# Reading mutations in a minibinder against riboflavin synthase

A methionine, flexible and hydrophobic, lies amid the largely helical site considered here on riboflavin synthase from Gammaproteobacteria. Around it are alanines, valines and leucines, bordered by lysines and glutamates. Facing it is a helical minibinder of 83 residues. All structures here are predicted, and the binding outcomes are computed from them, not measured.

Target sequence: MKKIGIVDTAYSRVDMATVILNQFESQQRADCQPIELVRTTVPGHKELAVGALKLMEEQQCDVCIVLGWVGTKDSDHTSAHEAALAIAMAKVKVSRHILECFVFESHHDESELVEISKNRAKAHLNSALLLASDKEGYAVPSSIGDREGEPNAPVLECSQ

Starting binder: MDSAEIVLEGQLLLLRELKKHKGVDKKAVDEIIKEAEEAEEKMDSGFTERVYSIMSELKEVLEKNRGVKLPPEFQEVVDIILS

Modelled complex:
């Protein structure tokens, strides 16, 4: 059983972890290796890397998605940078993928935050699913559906 | 383990990787490694401040060694440190 860990913080304004869980349940994953999603919530940005490592160590997660919400204060940006650094160091420590999904309020109009957050969360789920499958030697490129019904370039260009 | 401990462990891994490369001043790197190992052993109330001090020294070494080709996971760390 492959496992994808999801780590979020207690103060996110959009519940991206729930978006990921709902998207996963709505997907039809015929002929795919079974995958389990495991969620944990940590107090803040500084704990995101710790949460990911704990999921990998205690729950045997093969891939983790770290969800960050960065407010507009200078202290929020500082804590996000510290989190990014700790996450990068954790990647060096573990030979496993930790995907970062950070939404910065200052980068977007208030009216766009919900849609941007949902789209990014779903994109990170897709990446995590591919990485979890590829880690078992099973590759499900995002272009599989395109090959079956599309006029685009040959899949060989997309699949390697 | 807290985030400062994760950062220190990563600093050590990066410093040890740098030592493998021919053009790197190994003595300068060893001095920083020794400092990091002492911080890891003590883990006293000044631990976080020492990790940041080590980061400043590591940044200087990385700037002097921008030509060193590192494995991709280490390069991501370097990019964040130097950004």
């Amino acid at each position: 059983m492959k496992k994808i860990g999801i780590v979020d913080t207690a103060y996110s304004r959009v519940d991206m972890a729930t978006v990921i869980l709902n998207q996963f349940e709505s997907q039809q994953r015929a002929d795919c290796q079974p995958i389990e999603l495991v969620r944990t919530t940590v107090p803040g940005h500084k704990e995101l890397a710790v949460g990911a490592l704990k999921l990998m160590e205690e729950q045997q997660c093969d891939v983790c998605i770290v969800l960050g919400w960065v407010g507009t204060k200078d202290s929020d940006h500082t804590s996000a940078h510290e989190a990014a650094l700790a996450i990068a160091m954790a990647k060096v420590k573990v030979s496993r993928h930790i995907l970062e999904c950070f939404v910065f309020e200052s980068h977007h109009d208030e009216s766009e935050l919900v849609e941007i957050s949902k789209n990014r969360a779903k994109a990170h789920l897709n990446s995590a699913l591919l990485l979890a499958s590829d880690k078992e030697g099973y590759a499900v490129p995002s272009s599989i559906g395109d090959r079956e019904g599309e006029p685009n370039a040959p899949v060989l260009e997309c699949s390697q | 383990m807290d985030s400062a401990e994760i950062v220190l462990e990563g600093q050590l891994l990066l410093l040890r990787e740098l030592k493998k490369h021919k053009g790197v001043d190994k003595k300068a790197v060893d001095e920083i490694i020794k400092e990091a190992e002492e911080a890891e052993e003590k883990m006293d109330s000044g631990f976080t401040e020492r990790v940041y001090s080590i980061m400043s020294e590591l940044k200087e070494v990385l700037e002097k060694n921008r030509g060193v080709k590192l494995p991709p996971e280490f390069q991501e760390v370097v990019d964040i440190i130097l950004s």

Each variant is made from, and compared with, the baseline, meaning the best design so far. Mutations always refer to the binder.

## 1. I81M

Q: Binder I81, in helix 4, only grazes target L85 and M89. Evaluate I81M: is it predicted to be a better binder, a worse binder, or equivalent?

A: A better binder, by prediction. The methionine grazes the same residues, while binder I6 loses its packing on target A86. A flexible, unbranched chain may settle more easily here, but the contacts do not explain the gain. I81M joins the baseline.

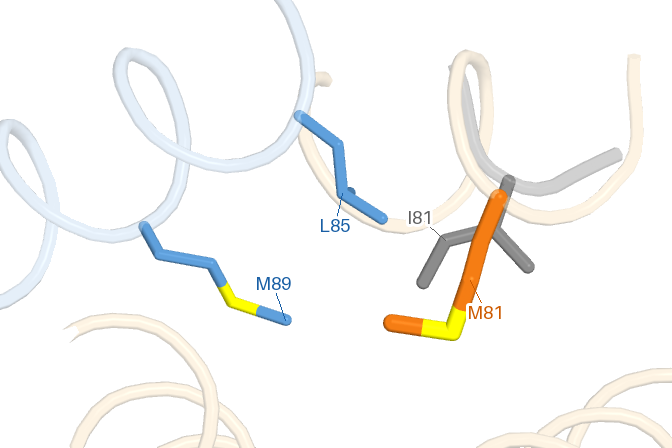
I81M beside target L85 and M89, with the old side chain in gray, the new one in orange and target residues in blue. These views use one predicted model apiece and draw its polar contacts as dashes; the description keeps to bonds found in a majority of the models.

## 2. F74N

Q: Binder F74, in helix 4, packs against target V92. What is the predicted binding consequence of F74N?

A: Greatly reduced binding is predicted, and the complex can no longer be modelled with confidence. A small polar amide is probably a poor substitute for a broad ring covering valine's methyl groups. The baseline keeps F74.

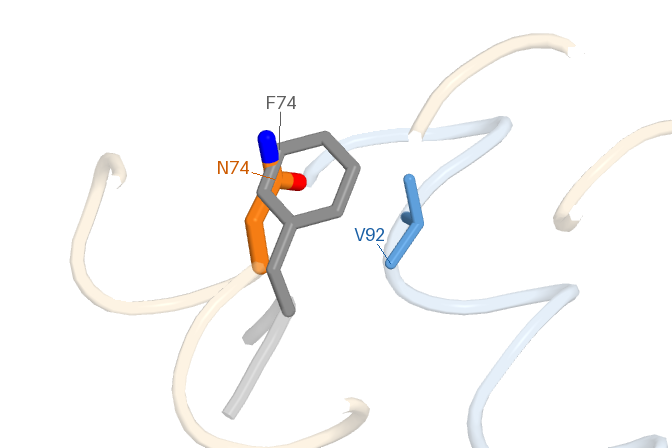
F74N near target V92.

## 3. I80N

Q: Binder I80, in helix 4, rests on target H81, A84 and L85, and has a backbone hydrogen bond with that histidine. Does I80N hurt predicted binding?

A: Yes, it hurts predicted binding severely, leaving no reliable binding arrangement. Asparagine could in principle keep a backbone hydrogen bond, so the likelier cause is the loss of hydrophobic packing on the target's alanine and leucine. I80 stays.

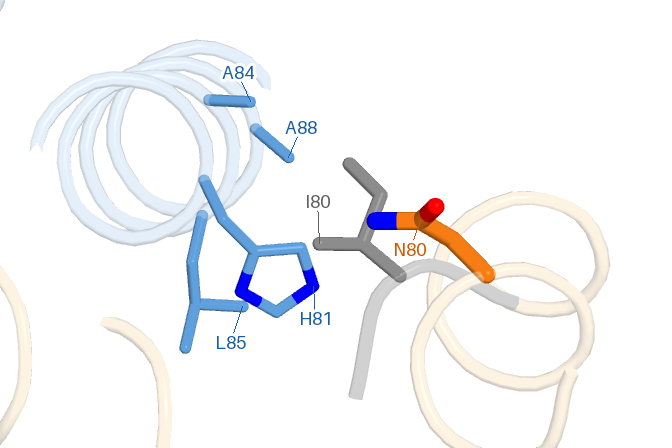
I80N laid onto the earlier design's pose, with target H81, A84, L85 and A88.

## 4. E73F

Q: Binder E73, in helix 4, lies against target V92. State whether E73F is expected to be favourable or unfavourable for binding.

A: Strongly unfavourable in the prediction, with no trustworthy placement of the binder. Glutamate can lay its methylene groups on a valine while keeping its charge in water. A rigid ring may not fit that space, so a hydrophobic neighbour does not guarantee that a more hydrophobic residue will help. E73 stays.

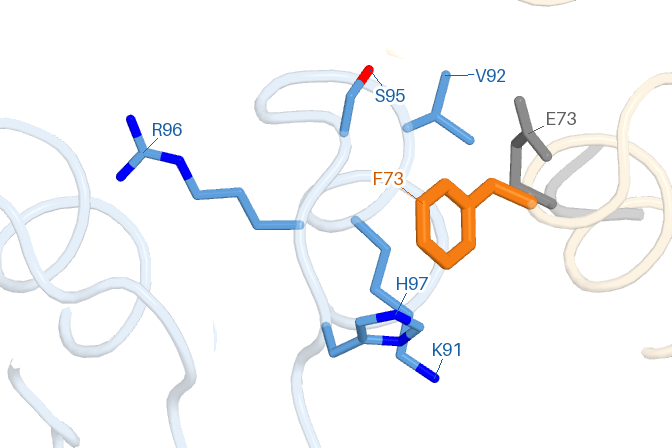
E73F among target K91, V92, S95, R96 and H97.

## 5. M55F

Q: Binder M55, in helix 3, packs against target L85. Is M55F modelled as a better, worse or equivalent binder?

A: It is modelled as a much worse binder, and its position on the target becomes uncertain. Both residues are hydrophobic, which points to shape: methionine can bend around a leucine, whereas phenylalanine may crowd it or the binder's own helices. The baseline retains M55.

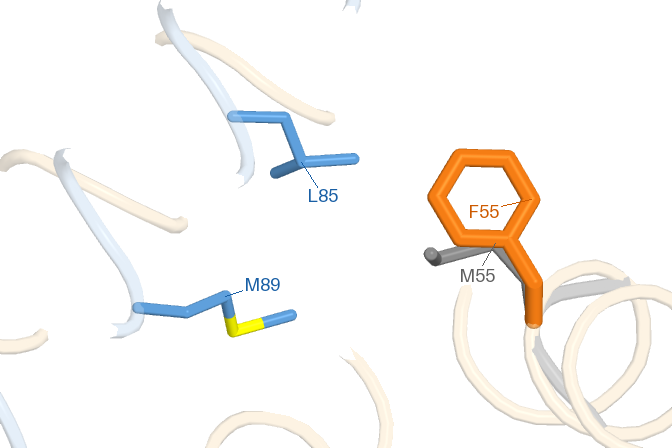
M55F superimposed on the earlier design's pose, near target L85 and M89.

## 6. S83D

Q: Binder S83, the last residue of the chain, forms a hydrogen bond with target H81. Summarise the predicted effect of S83D on binding.

A: Predicted binding is essentially unaltered. The aspartate loses the hydrogen bond and only brushes the histidine. A bond at a chain end, where water can probably replace it, seems to be worth little. The baseline keeps S83.

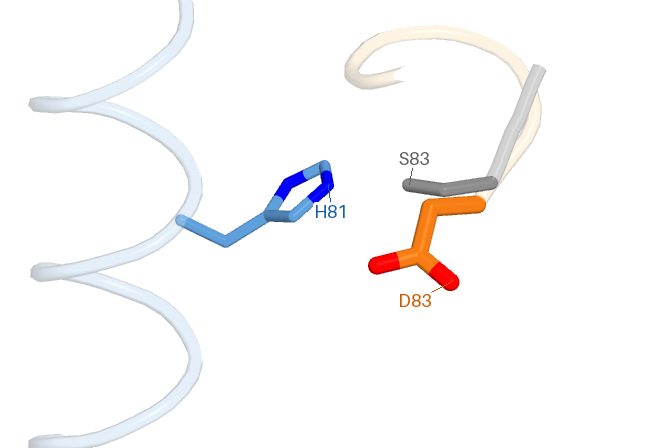
S83D next to target H81.

## 7. I6L

Q: Binder I6, in helix 1, sits in a hydrophobic patch formed by target A49, V50, L53, M89 and A90. Is I6L predicted to hurt binding?

A: No, predicted binding is about the same. Leucine still packs on target A49, V50, L53 and A90, and trades M89 for A86. The patch appears to accept either branching pattern in an aliphatic side chain of this size. With nothing gained, I6 stays.

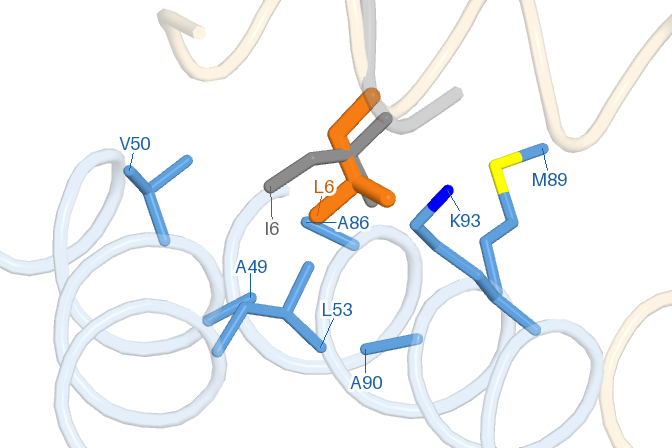
I6L with target A49, V50, L53, A86, M89, A90 and K93.

## 8. Q11R

Q: Binder Q11, in helix 1, makes only glancing contact with target M89. Does the prediction make Q11R favourable or unfavourable for binding?

A: Highly unfavourable, with no dependable model of the complex. So light an original contact does not account for the size of the predicted loss. One possibility is that a longer, charged side chain cannot be accommodated beside the target's hydrophobic methionine. Q11 is retained.

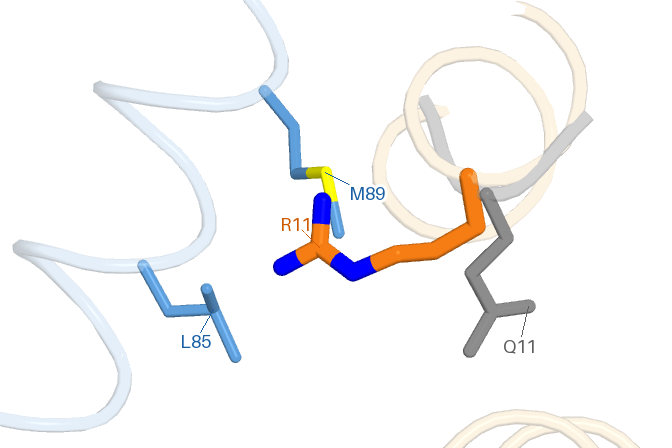
Q11R overlaid on the earlier design's pose, beside target L85 and M89.

## 9. I6F

Q: Binder I6 still occupies the patch of target A49, V50, L53, M89 and A90. Evaluate I6F: a better, worse or equivalent binder in the model?

A: A worse binder in the model, which cannot place it confidently. Since isoleucine and leucine both suit this spot, the aromatic ring is probably too large or too flat for it. The baseline keeps I6.

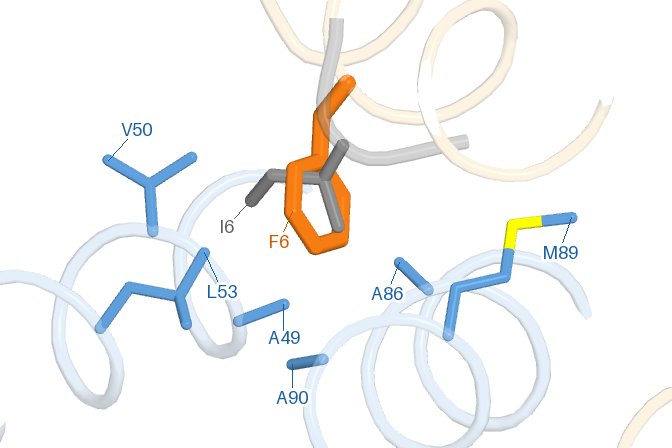
I6F against target A49, V50, L53, A86, M89 and A90.

## 10. S3H

Q: Binder S3, early in helix 1, forms a hydrogen bond to the backbone of target K46. What does S3H mean for predicted binding?

A: Greatly enhanced binding is predicted. Histidine preserves the backbone hydrogen bond and adds packing on target K46 and E82. Elsewhere, binder M1 comes to rest on target K93, and binder I6 regains target A86 while leaving M89. The imidazole ring probably helps by filling space that serine leaves empty while remaining polar enough for its charged neighbours. S3H joins I81M in the baseline.

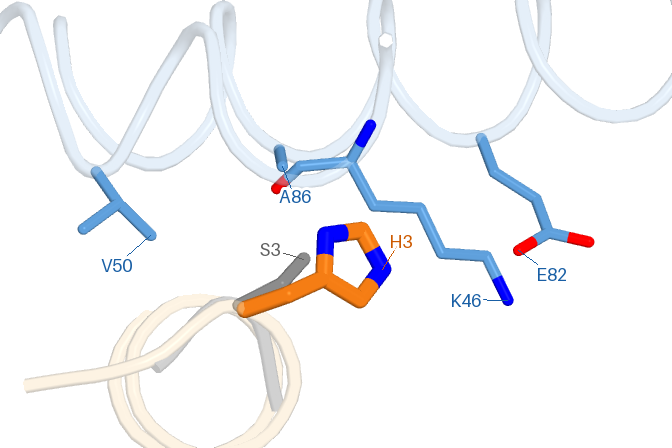
S3H with target K46, V50, E82 and A86.

## 11. H3E

Q: Binder H3 now packs on target K46 and E82 and hydrogen bonds to the lysine's backbone. Does H3E hurt the binder's predicted binding?

A: Yes, the predicted loss is large. Glutamate packs on target K46 and forms a salt bridge with it, but loses the backbone hydrogen bond and brings its negative charge close to target E82.

The binder also shifts. Its V7 gains target E82, and its E9 and L13 gain target M89, but its I6 leaves target A49 and V50 and its M1 leaves target K93. The salt bridge seems too little to offset the lost bond, the repulsion and the displaced packing. H3 stays.

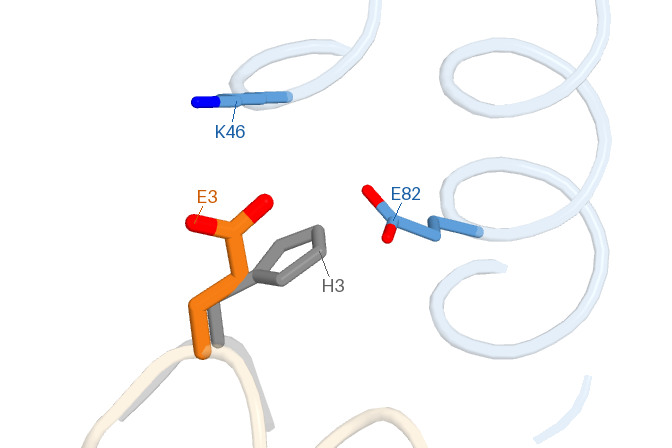
H3E near target K46 and E82, with the old binder laid onto the new pose.

## 12. F74V

Q: Binder F74 continues to rest on target V92. State whether F74V is predicted to be favourable or unfavourable for binding.

A: Unfavourable, by prediction. The new valine hardly reaches target V92. Binder L13 also loses its packing on target K93, as does binder E76 on target A88. Taken with F74N, this suggests that the position needs size as well as hydrophobic character. F74 is kept.

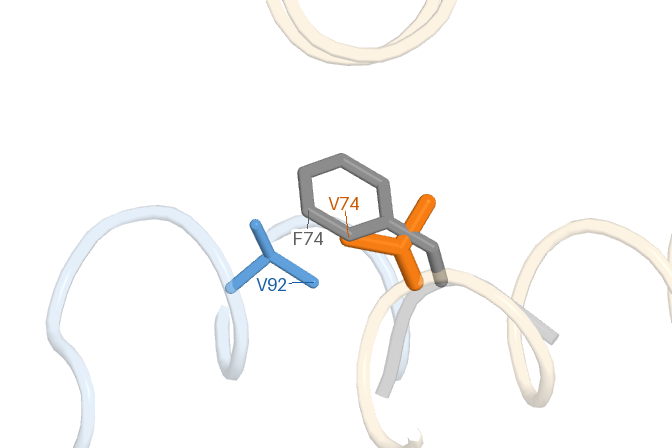
F74V opposite target V92.

## 13. F74Y

Q: With binder F74 still packed on target V92, is F74Y expected to give a better, worse or equivalent binder?

A: Equivalent, as far as the prediction can tell. Tyrosine maintains the packing on target V92, and its hydroxyl brings no evident benefit or cost. The aromatic ring, absent from both asparagine and valine, is probably what counts. The baseline stays with F74.

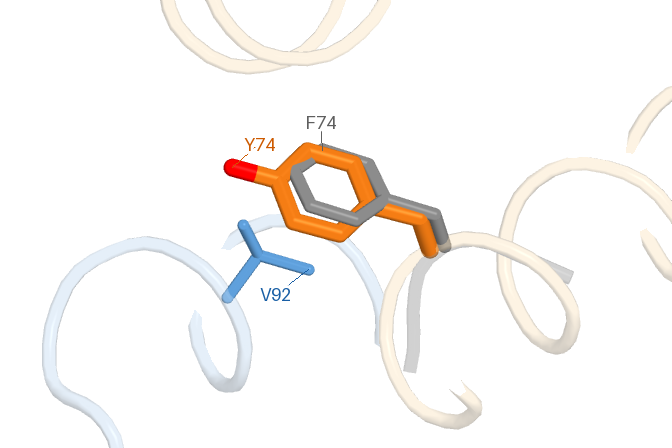
F74Y beside target V92.

## 14. V7N

Q: Binder V7, in helix 1, packs against target M89. Summarise the computed binding consequence of V7N.

A: Computed binding is reduced. Asparagine only skims target L85 and M89, and binder M1 loses its contact with target K93. The amide is close to valine in size, but it probably pays for leaving water without finding a polar partner on this surface. V7 remains.

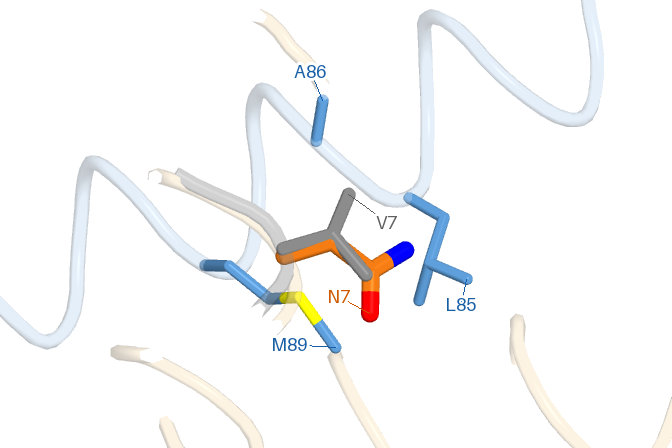
V7N with target L85, A86 and M89.

## 15. H3D

Q: Binder H3 lies against target K46 and E82, hydrogen bonded to the K46 backbone. Is H3D expected to hurt binding?

A: Yes, predicted binding is far weaker, and the binder adopts a different pose. Aspartate packs on target K46 and makes a salt bridge with it, but the backbone hydrogen bond and the packing on target E82 are gone. Serine and histidine can donate a hydrogen bond to a backbone carbonyl, whereas charged aspartate and glutamate cannot, which may explain why both acids fare poorly. The baseline keeps H3.

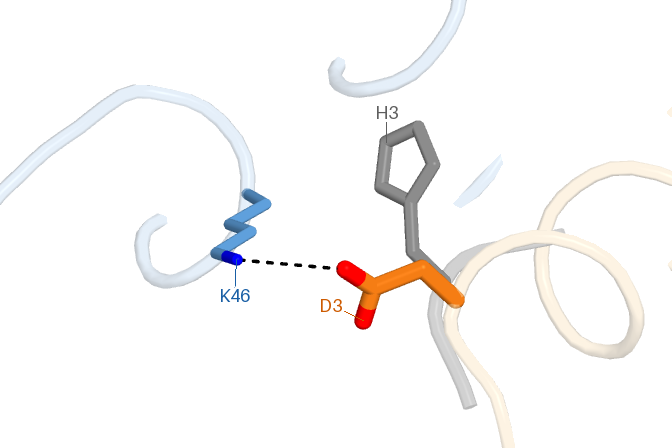
H3D near target K46, with the old binder laid onto the new pose.

## The resulting design

The best design overall carries S3H + I81M. It is predicted to bind far better than the starting binder, and its interface is modelled with confidence. In this model, binder M81 packs against target L85.

Final binder: MDHAEIVLEGQLLLLRELKKHKGVDKKAVDEIIKEAEEAEEKMDSGFTERVYSIMSELKEVLEKNRGVKLPPEFQEVVDIMLS

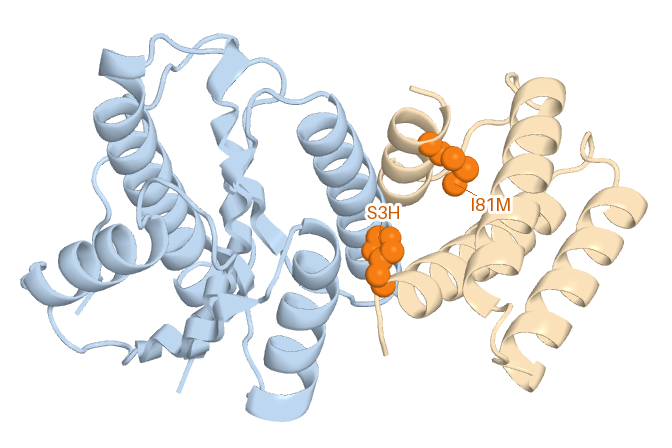
The whole final complex, with the target in pale blue, the binder in pale orange and the side chains changed by S3H + I81M as orange spheres.

## What this target wants from a binder

The predictions favour close, well-sized hydrophobic packing from binder helices 1, 3 and 4. In helix 1, that means isoleucine or leucine at position 6 for the patch around target A49, V50 and L53, and valine at 7 against target M89. Around target L85, they favour methionine at binder positions 55 and 81 and isoleucine at 80. Target V92 is best served by phenylalanine or tyrosine at binder position 74.

On the polar side, the predictions favour histidine at binder position 3, where it bonds to the backbone of target K46 and packs on both K46 and E82. They also support keeping binder Q11 and E73, while position 83 accepts serine or aspartate.

Other modelled contacts are never varied, so their worth is unknown. These include the salt bridges from binder E9 to target K93 and from binder E76 to target K91, the hydrogen bond from binder Y52 to target E82, and the packing of binder L13 and V77.

The predictions advise against asparagine at binder positions 7, 74 and 80, valine at 74, phenylalanine at 6, 55 and 73, and arginine at 11. They also disfavour an acidic residue at position 3, even though it forms a salt bridge with target K46.